The target is a (2Fe-2S)-binding protein from Neisseriales: MPQVAFFDEAGEPITTLDAVAGGKLIDLAQFHGLPLHWRCGQGTCGTCRIKVSIAGAPALPVGRLERNVLLREKLIDTAAAVSDKWPADGVRWRLACHVVVIDADLSVTLPSAP

The starting design is a 65-residue helical minibinder: SMIDKTIRFVERKIRELSGEGRKILEFLKESLIDAKRMGVSEREAERYMEMVMEVLREIRRAQQQ

Co-folded model of the target and the binder:
């Protein structure tokens, strides 16, 4: 089972959870009562912004709606917005309501405030 | 509606551009259509128009190089 490690903005670990590949990250966080900001269920408001990194380096498919919200919120630039696959290396802004758990371990940083 | 106005504005600008700038605006058009189908609020639609204007400014700057 892939593991998802959650951290606060200071980099302190909150918890590490086993997840089912194919499940939504927002559902995992909400079920376990983690401090994830959330407002809409449609993925258009940008409130569920998080930072994600992946163990290993598979390319990440990022959907068009998520990319447009991230661009609108000024979290990514136009080059990232027009690309439907992002390099997995490094830390990326994502929207928890759009992130699907894959068969790889994830590290997630939860912002303390919007 | 503001989202419809934004889509029409982008469609007009697409016809004025070629190359990379046009590709970027075509992405924005498709993204706005997706956002409309998801049911964006009026506030969200206003923010999309602001985003389009910022992207257009970036495209114009790149073309002046």
């Amino acid at each position: 089972m892939p593991q998802v490690a959650f951290f606060d903005e200071a980099g302190e670990p909150i918890t590490t959870l086993d997840a089912v590949a194919g499940g939504k990250l927002i559902d995992l966080a909400q079920f376990h009562g983690l401090p994830l900001h959330w407002r809409c269920g449609q993925g258009t408001c940008g409130t569920c912004r998080i930072k994600v990194s992946i163990a290993g380096a598979p390319a990440l498919p990022v959907g068009r709606l998520e990319r447009n919200v991230l661009l609108r919120e000024k979290l990514i630039d136009t080059a990232a917005a027009v690309s439907d696959k992002w390099p997995a290396d490094g830390v990326r802004w994502r929207l928890a309501c759009h992130v699907v758990v894959i068969d790889a371990d994830l590290s997630v940083t939860l912002p303390s405030a919007p | 509606s503001m989202i419809d106005k934004t889509i029409r504005f982008v469609e007009r600008k697409i016809r004025e551009l070629s190359g990379e700038g046009r590709k970027i605006l075509e992405f924005l058009k498709e993204s706005l259509i997706d956002a409309k189908r998801m049911g964006v609020s009026e506030r969200e639609a206003e923010r999309y128009m602001e985003m389009v204007m910022e992207v257009l400014r970036e495209i114009r700057r790149a073309q002046q190089q």

The target site is mostly helical. It offers charged and polar side chains (Arg64, Arg67, Asn68, Arg72, Glu73, Thr78) among nonpolar ones (Leu65, Val69, Leu71, Ala81, Val82), while loops add Arg39, Gln42, Thr44, Cys45 and Lys74.

All structures and binding outcomes here are computed predictions, with nothing measured experimentally. Each variant makes one or more swaps in the binder and is compared with the running best. At first that is the starting design, which has no reliable placement on the target.

## Variant 1: position 55

Leucine in place of Val55 is predicted to be neutral and is not kept. This helix 3 side chain grows by one carbon and stays nonpolar, and the binder's placement remains uncertain.

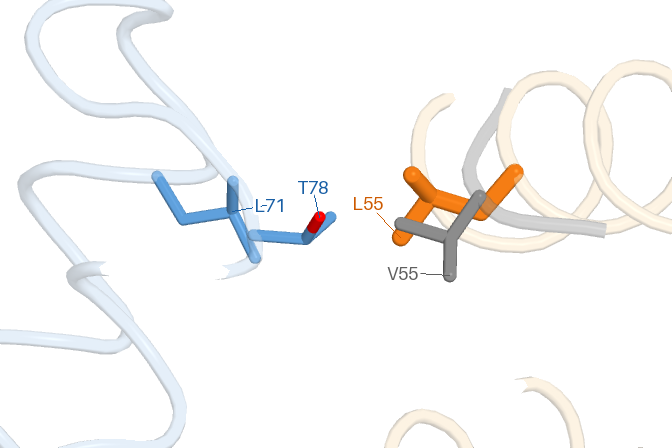
Leucine (orange) in place of binder Val55 (gray), with target Leu71 and Thr78 in blue. Only one of the repeated predictions is pictured each time, with dashes for its possible hydrogen bonds; some don't hold up in repeat predictions, and the text doesn't count them.

## Variant 2: positions 27 and 51

Glutamate in place of Phe27, with tyrosine in place of Met51, is predicted to bind worse. Helix 2 trades a ring for a charge and helix 3 gains a ring, but the two effects cannot be separated.

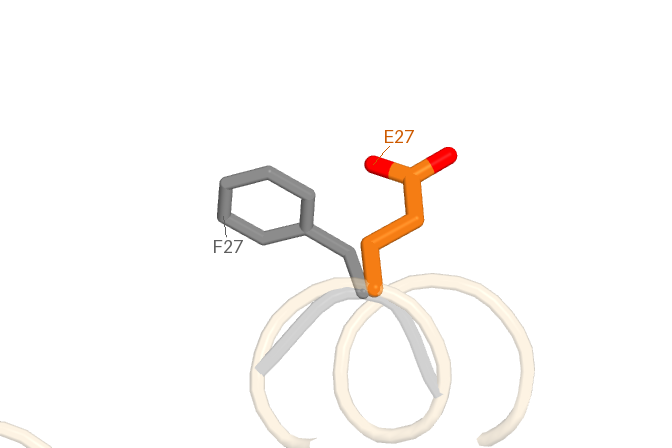
Glutamate in place of Phe27, with the old binder overlaid on the new pose and no target residue near enough to draw.

## Variant 3: position 31

Glutamate in place of Ser31 comes out behind in the prediction. A small hydroxyl side chain on helix 2 becomes long and acidic, with no dependable contacts to explain the result.

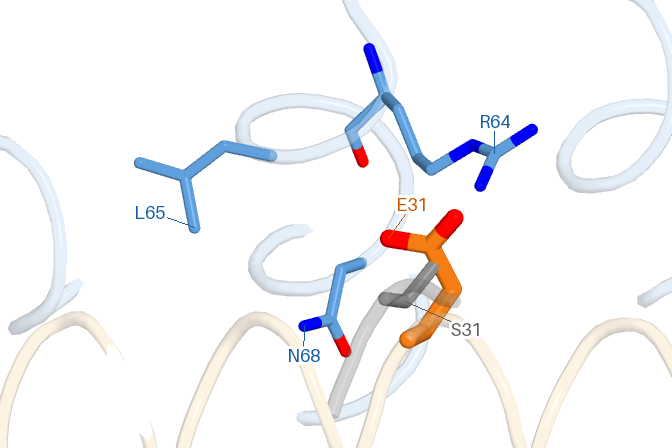
Glutamate in place of Ser31, with target Arg64, Leu65 and Asn68.

## Variant 4: position 44

Arginine in place of Glu44 is predicted to be deleterious. The swap reverses a charge on helix 3, but neither design docks clearly enough to show why that matters.

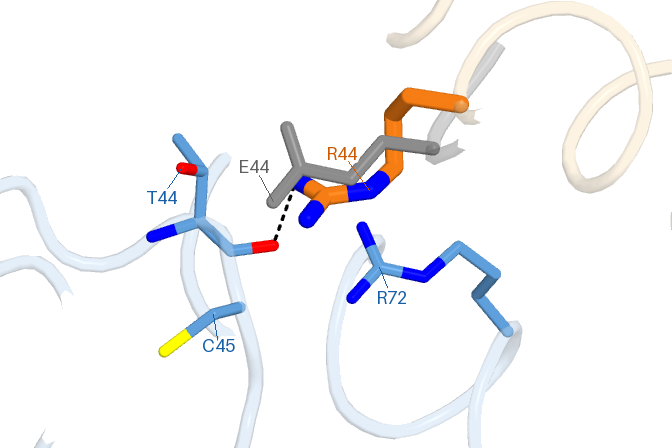
Arginine in place of Glu44, with target Thr44, Cys45 and Arg72.

## Variant 5: position 30

With arginine in place of Glu30, the binder scores below the running best. This charge reversal on helix 2 also leaves the interface unresolved.

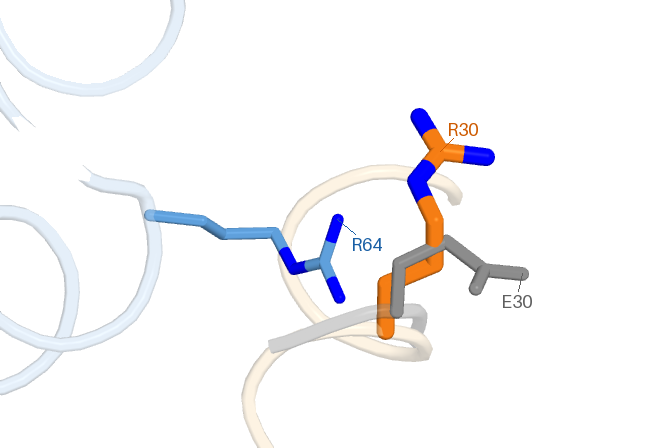
Arginine in place of Glu30, with target Arg64.

## Variant 6: positions 27 and 34

Methionine in place of Phe27 and glutamine in place of Asp34 together come out behind in the prediction. Helix 2 loses a ring and a negative charge. The pose stays uncertain, and either swap could be responsible.

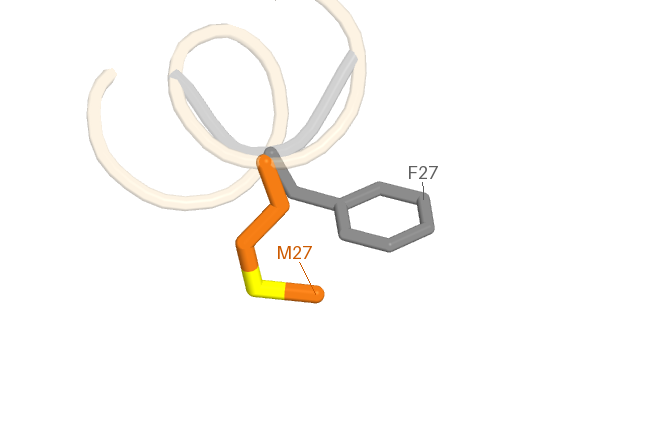
Methionine in place of Phe27, with the old binder overlaid on the new pose and no target residue within drawing range.

## Variant 7: position 27

Tryptophan in place of Phe27 is predicted to be beneficial, and this variant becomes the running best. The binder now has a well-defined pose, with Trp27 against target Arg64, Asn68, Leu71, Ala81 and Val82. The larger indole ring probably covers this partly nonpolar patch more fully than a phenyl ring can.

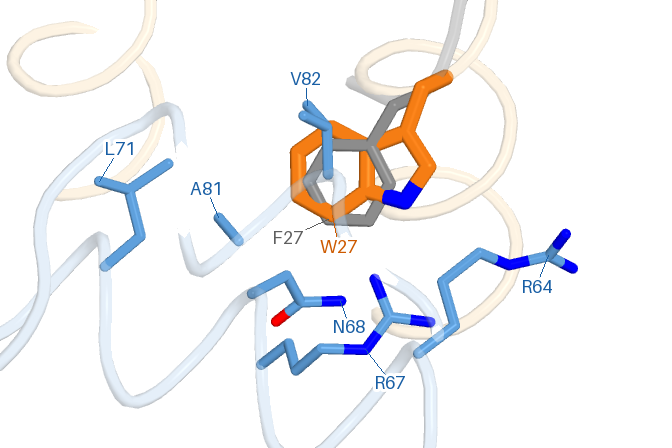
Tryptophan in place of Phe27, with target Arg64, Arg67, Asn68, Leu71, Ala81 and Val82.

## Variant 8: position 31

Glutamate in place of Ser31, now alongside Trp27, is predicted to bind far worse. The serine sits against target Arg64 and Asn68, with a backbone hydrogen bond to the latter. With glutamate the defined pose disappears, suggesting too little room for a long, charged side chain despite the nearby arginine.

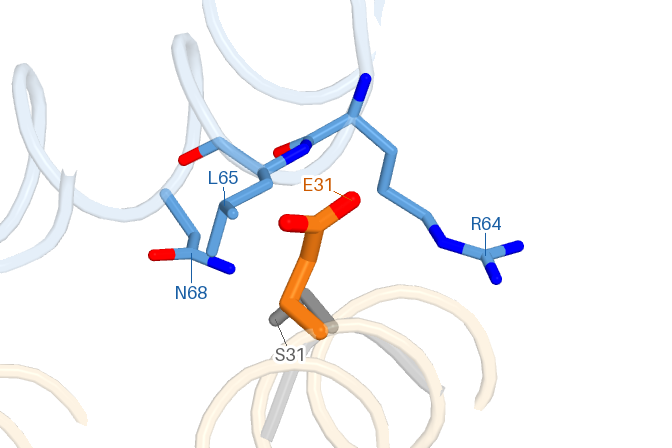
Glutamate in place of Ser31, overlaid on the earlier design's pose, with target Arg64, Leu65 and Asn68.

## Variant 9: position 30

Tyrosine in place of Glu30 comes out far ahead in the prediction and is carried forward. Both side chains only graze target Arg64, so their own contacts do not explain the gain.

Elsewhere, binder Trp27 gains contact with target Arg67 and a hydrogen bond to the backbone of target Ala81. Binder Asp34 reaches target Leu65, while binder Ser31 loses its backbone bond to target Asn68. An uncharged residue at 30 may let helix 2 settle more favorably.

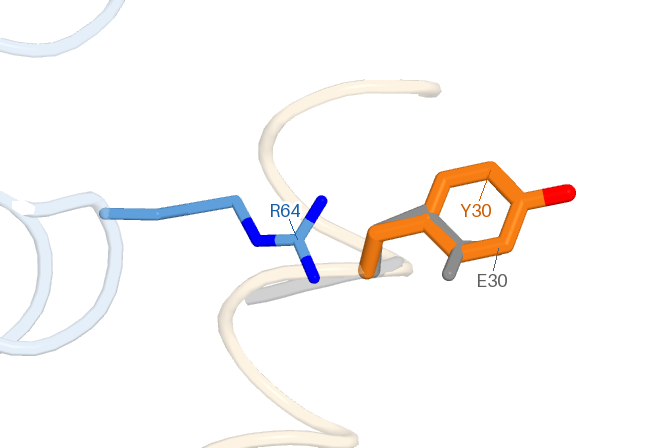
Tyrosine in place of Glu30, with target Arg64.

## Variant 10: positions 27 and 38

Phenylalanine in place of Trp27, with glutamate in place of Met38, scores far below the running best. Phenylalanine lacks the ring NH that lets tryptophan bond to target Ala81, and glutamate puts a charge where methionine rests on target Gln42, Thr44 and Leu65. The pose becomes unreliable, and either swap could contribute.

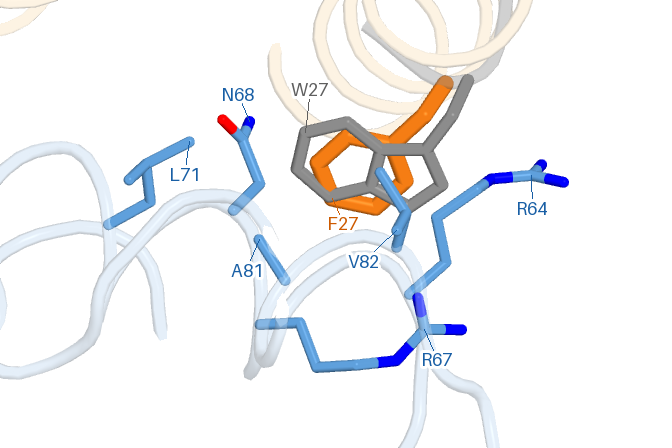
Phenylalanine in place of Trp27, with target Arg64, Arg67, Asn68, Leu71, Ala81 and Val82.

## Variant 11: position 51

Glutamine in place of Met51 is predicted to be strongly deleterious. Methionine lies against target Leu71 and Arg72, whereas the variant has no settled placement. The two side chains are similar in length, so the likely problem is a polar amide where nonpolar packing is needed.

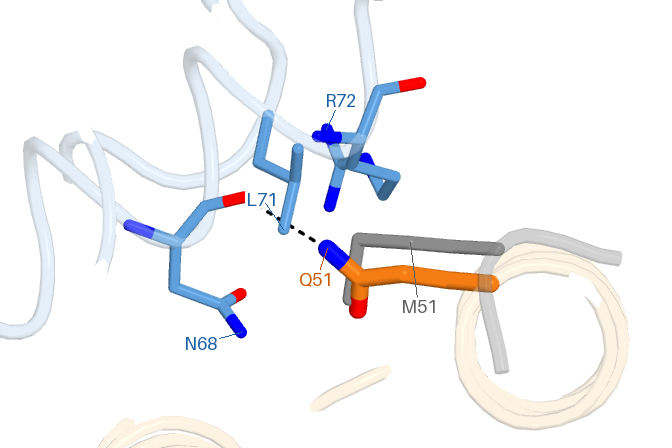
Glutamine in place of Met51, with target Asn68, Leu71 and Arg72.

## Variant 12: position 38

Glutamate in place of Met38, on its own, is predicted to bind far worse. Methionine's contacts with target Gln42, Thr44 and Leu65 give way to an uncertain pose, even with binder Trp27 present. Partly burying a carboxylate beside that leucine may be costly.

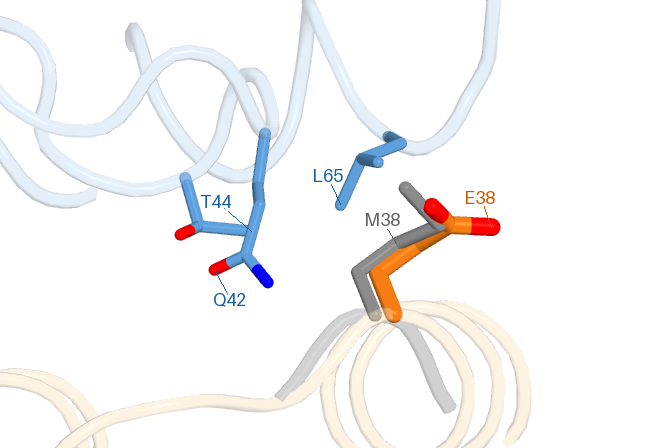
Glutamate in place of Met38, with target Gln42, Thr44 and Leu65.

## Variant 13: position 48

Phenylalanine in place of Tyr48 comes out far behind in the prediction. This helix 3 ring still touches target Asn68 and Arg72, but without the hydroxyl its hydrogen bonds to them vanish. Binder Trp27 also loses its bond to target Ala81.

Gains elsewhere, including a salt bridge from binder Glu54 to target Lys74, do not compensate. The hydroxyl appears to anchor helix 3 to this polar surface.

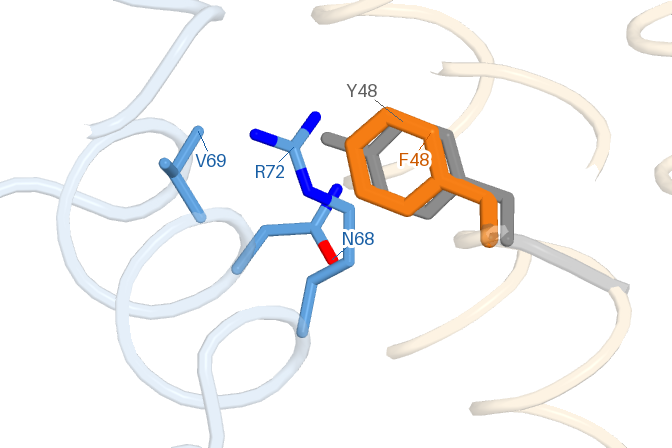
Phenylalanine in place of Tyr48, with target Asn68, Val69 and Arg72.

## Variant 14: position 31

With glycine in place of Ser31, the binder scores far below the running best. Serine fits against target Arg64 and Asn68 and hydrogen-bonds to Asn68, while glycine hardly reaches either. Binder Tyr48 also loses hold of that asparagine, and binder Trp27 loses its bond to target Ala81. Glycine probably leaves a gap and may loosen the helix.

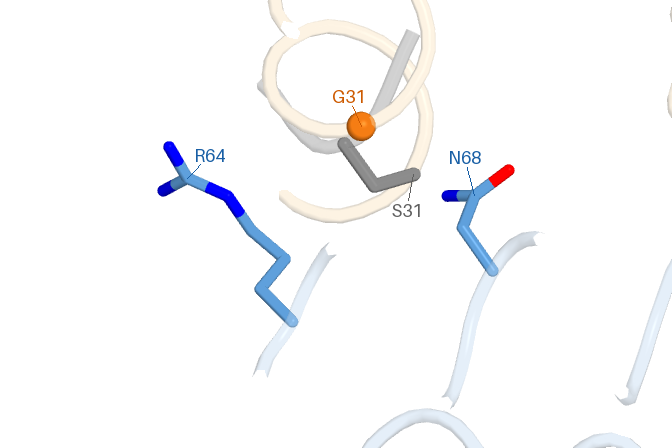
Glycine in place of Ser31, with target Arg64 and Asn68.

## Variant 15: positions 30 and 38

Leucine in place of Tyr30, with alanine in place of Met38, is predicted to bind better, and both swaps are kept. Leucine rests on target Arg64, which tyrosine only brushes. Alanine gives up methionine's packing but makes a backbone hydrogen bond to target Gln42, as does Gly39 in the adjoining binder loop.

Binder Glu44 also meets target Cys45, and binder Glu50 forms a salt bridge with target Lys74. A smaller residue at 38 may let the backbone approach more closely, but neither swap can be credited alone.

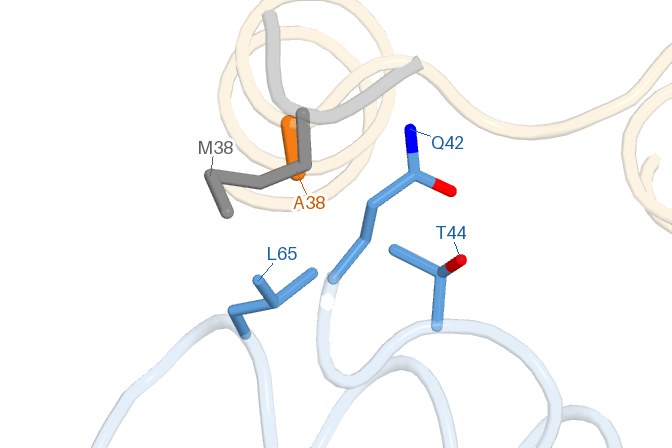
Alanine in place of Met38, with target Gln42, Thr44 and Leu65.

## Variant 16: position 30

Isoleucine in place of Leu30 is predicted to be deleterious. Both isomers contact target Arg64, but binder Trp27 loses target Arg67, and the salt bridge from binder Glu50 to target Lys74 breaks. Branching nearer the backbone may shift how the helix sits.

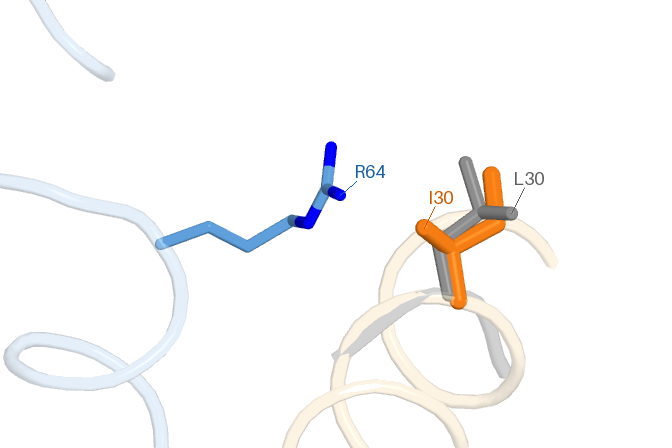
Isoleucine in place of Leu30, with target Arg64.

## Variant 17: position 27

Tyrosine in place of Trp27 scores far below the running best. Tyrosine retains target Arg64, Ala81 and Val82, including the bond to the Ala81 backbone, but misses Arg67 and Leu71. Binder Ile24 and Asp34 lose packing against target Val82 and Leu65, respectively. A hydrogen bond donor seems insufficient here without the indole's breadth.

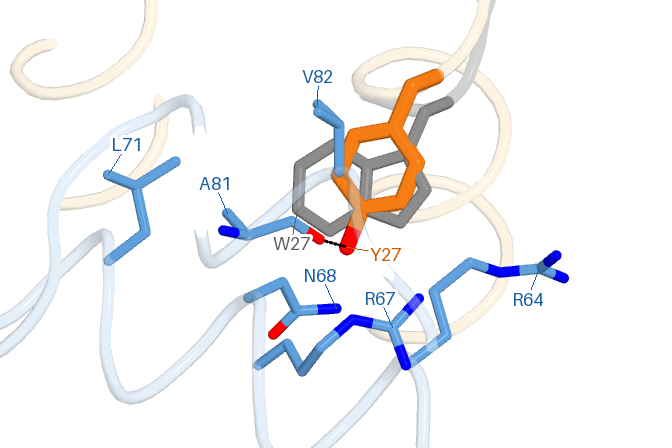
Tyrosine in place of Trp27, with target Arg64, Arg67, Asn68, Leu71, Ala81 and Val82.

## What the predictions favor

The overall best is variant 15, predicted to bind far better than the start: SMIDKTIRFVERKIRELSGEGRKILEWLKLSLIDAKRAGVSEREAERYMEMVMEVLREIRRAQQQ

It carries tryptophan in place of Phe27, leucine in place of Glu30 and alanine in place of Met38, and its interface is modelled with confidence.

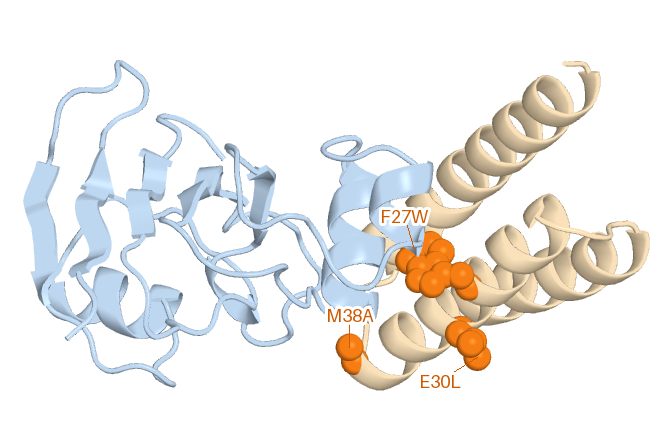
The final complex, with the target pale blue, the binder pale orange and side chains that differ from the start as orange spheres.

On binder helix 2, the predictions favor tryptophan at 27, broad enough to reach target Arg67, Leu71 and Val82 while bonding to the Ala81 backbone. Position 31 suits a small, polar serine facing target Asn68. Leucine at 30, against target Arg64, and alanine at 38, beside target Gln42, are favored as a pair.

On helix 3, they favor tyrosine at 48, bonding to target Asn68 and Arg72, and nonpolar methionine at 51 over target Leu71. Binder Asp34, Arg47 and Glu50 add modelled salt bridges to target Arg64, Glu73 and Lys74, respectively, though no variant isolates their value.

The predictions argue against smaller rings at 27, charge or isoleucine at 30, glycine or glutamate at 31, glutamate at 38, removing the hydroxyl at 48, and a polar amide at 51.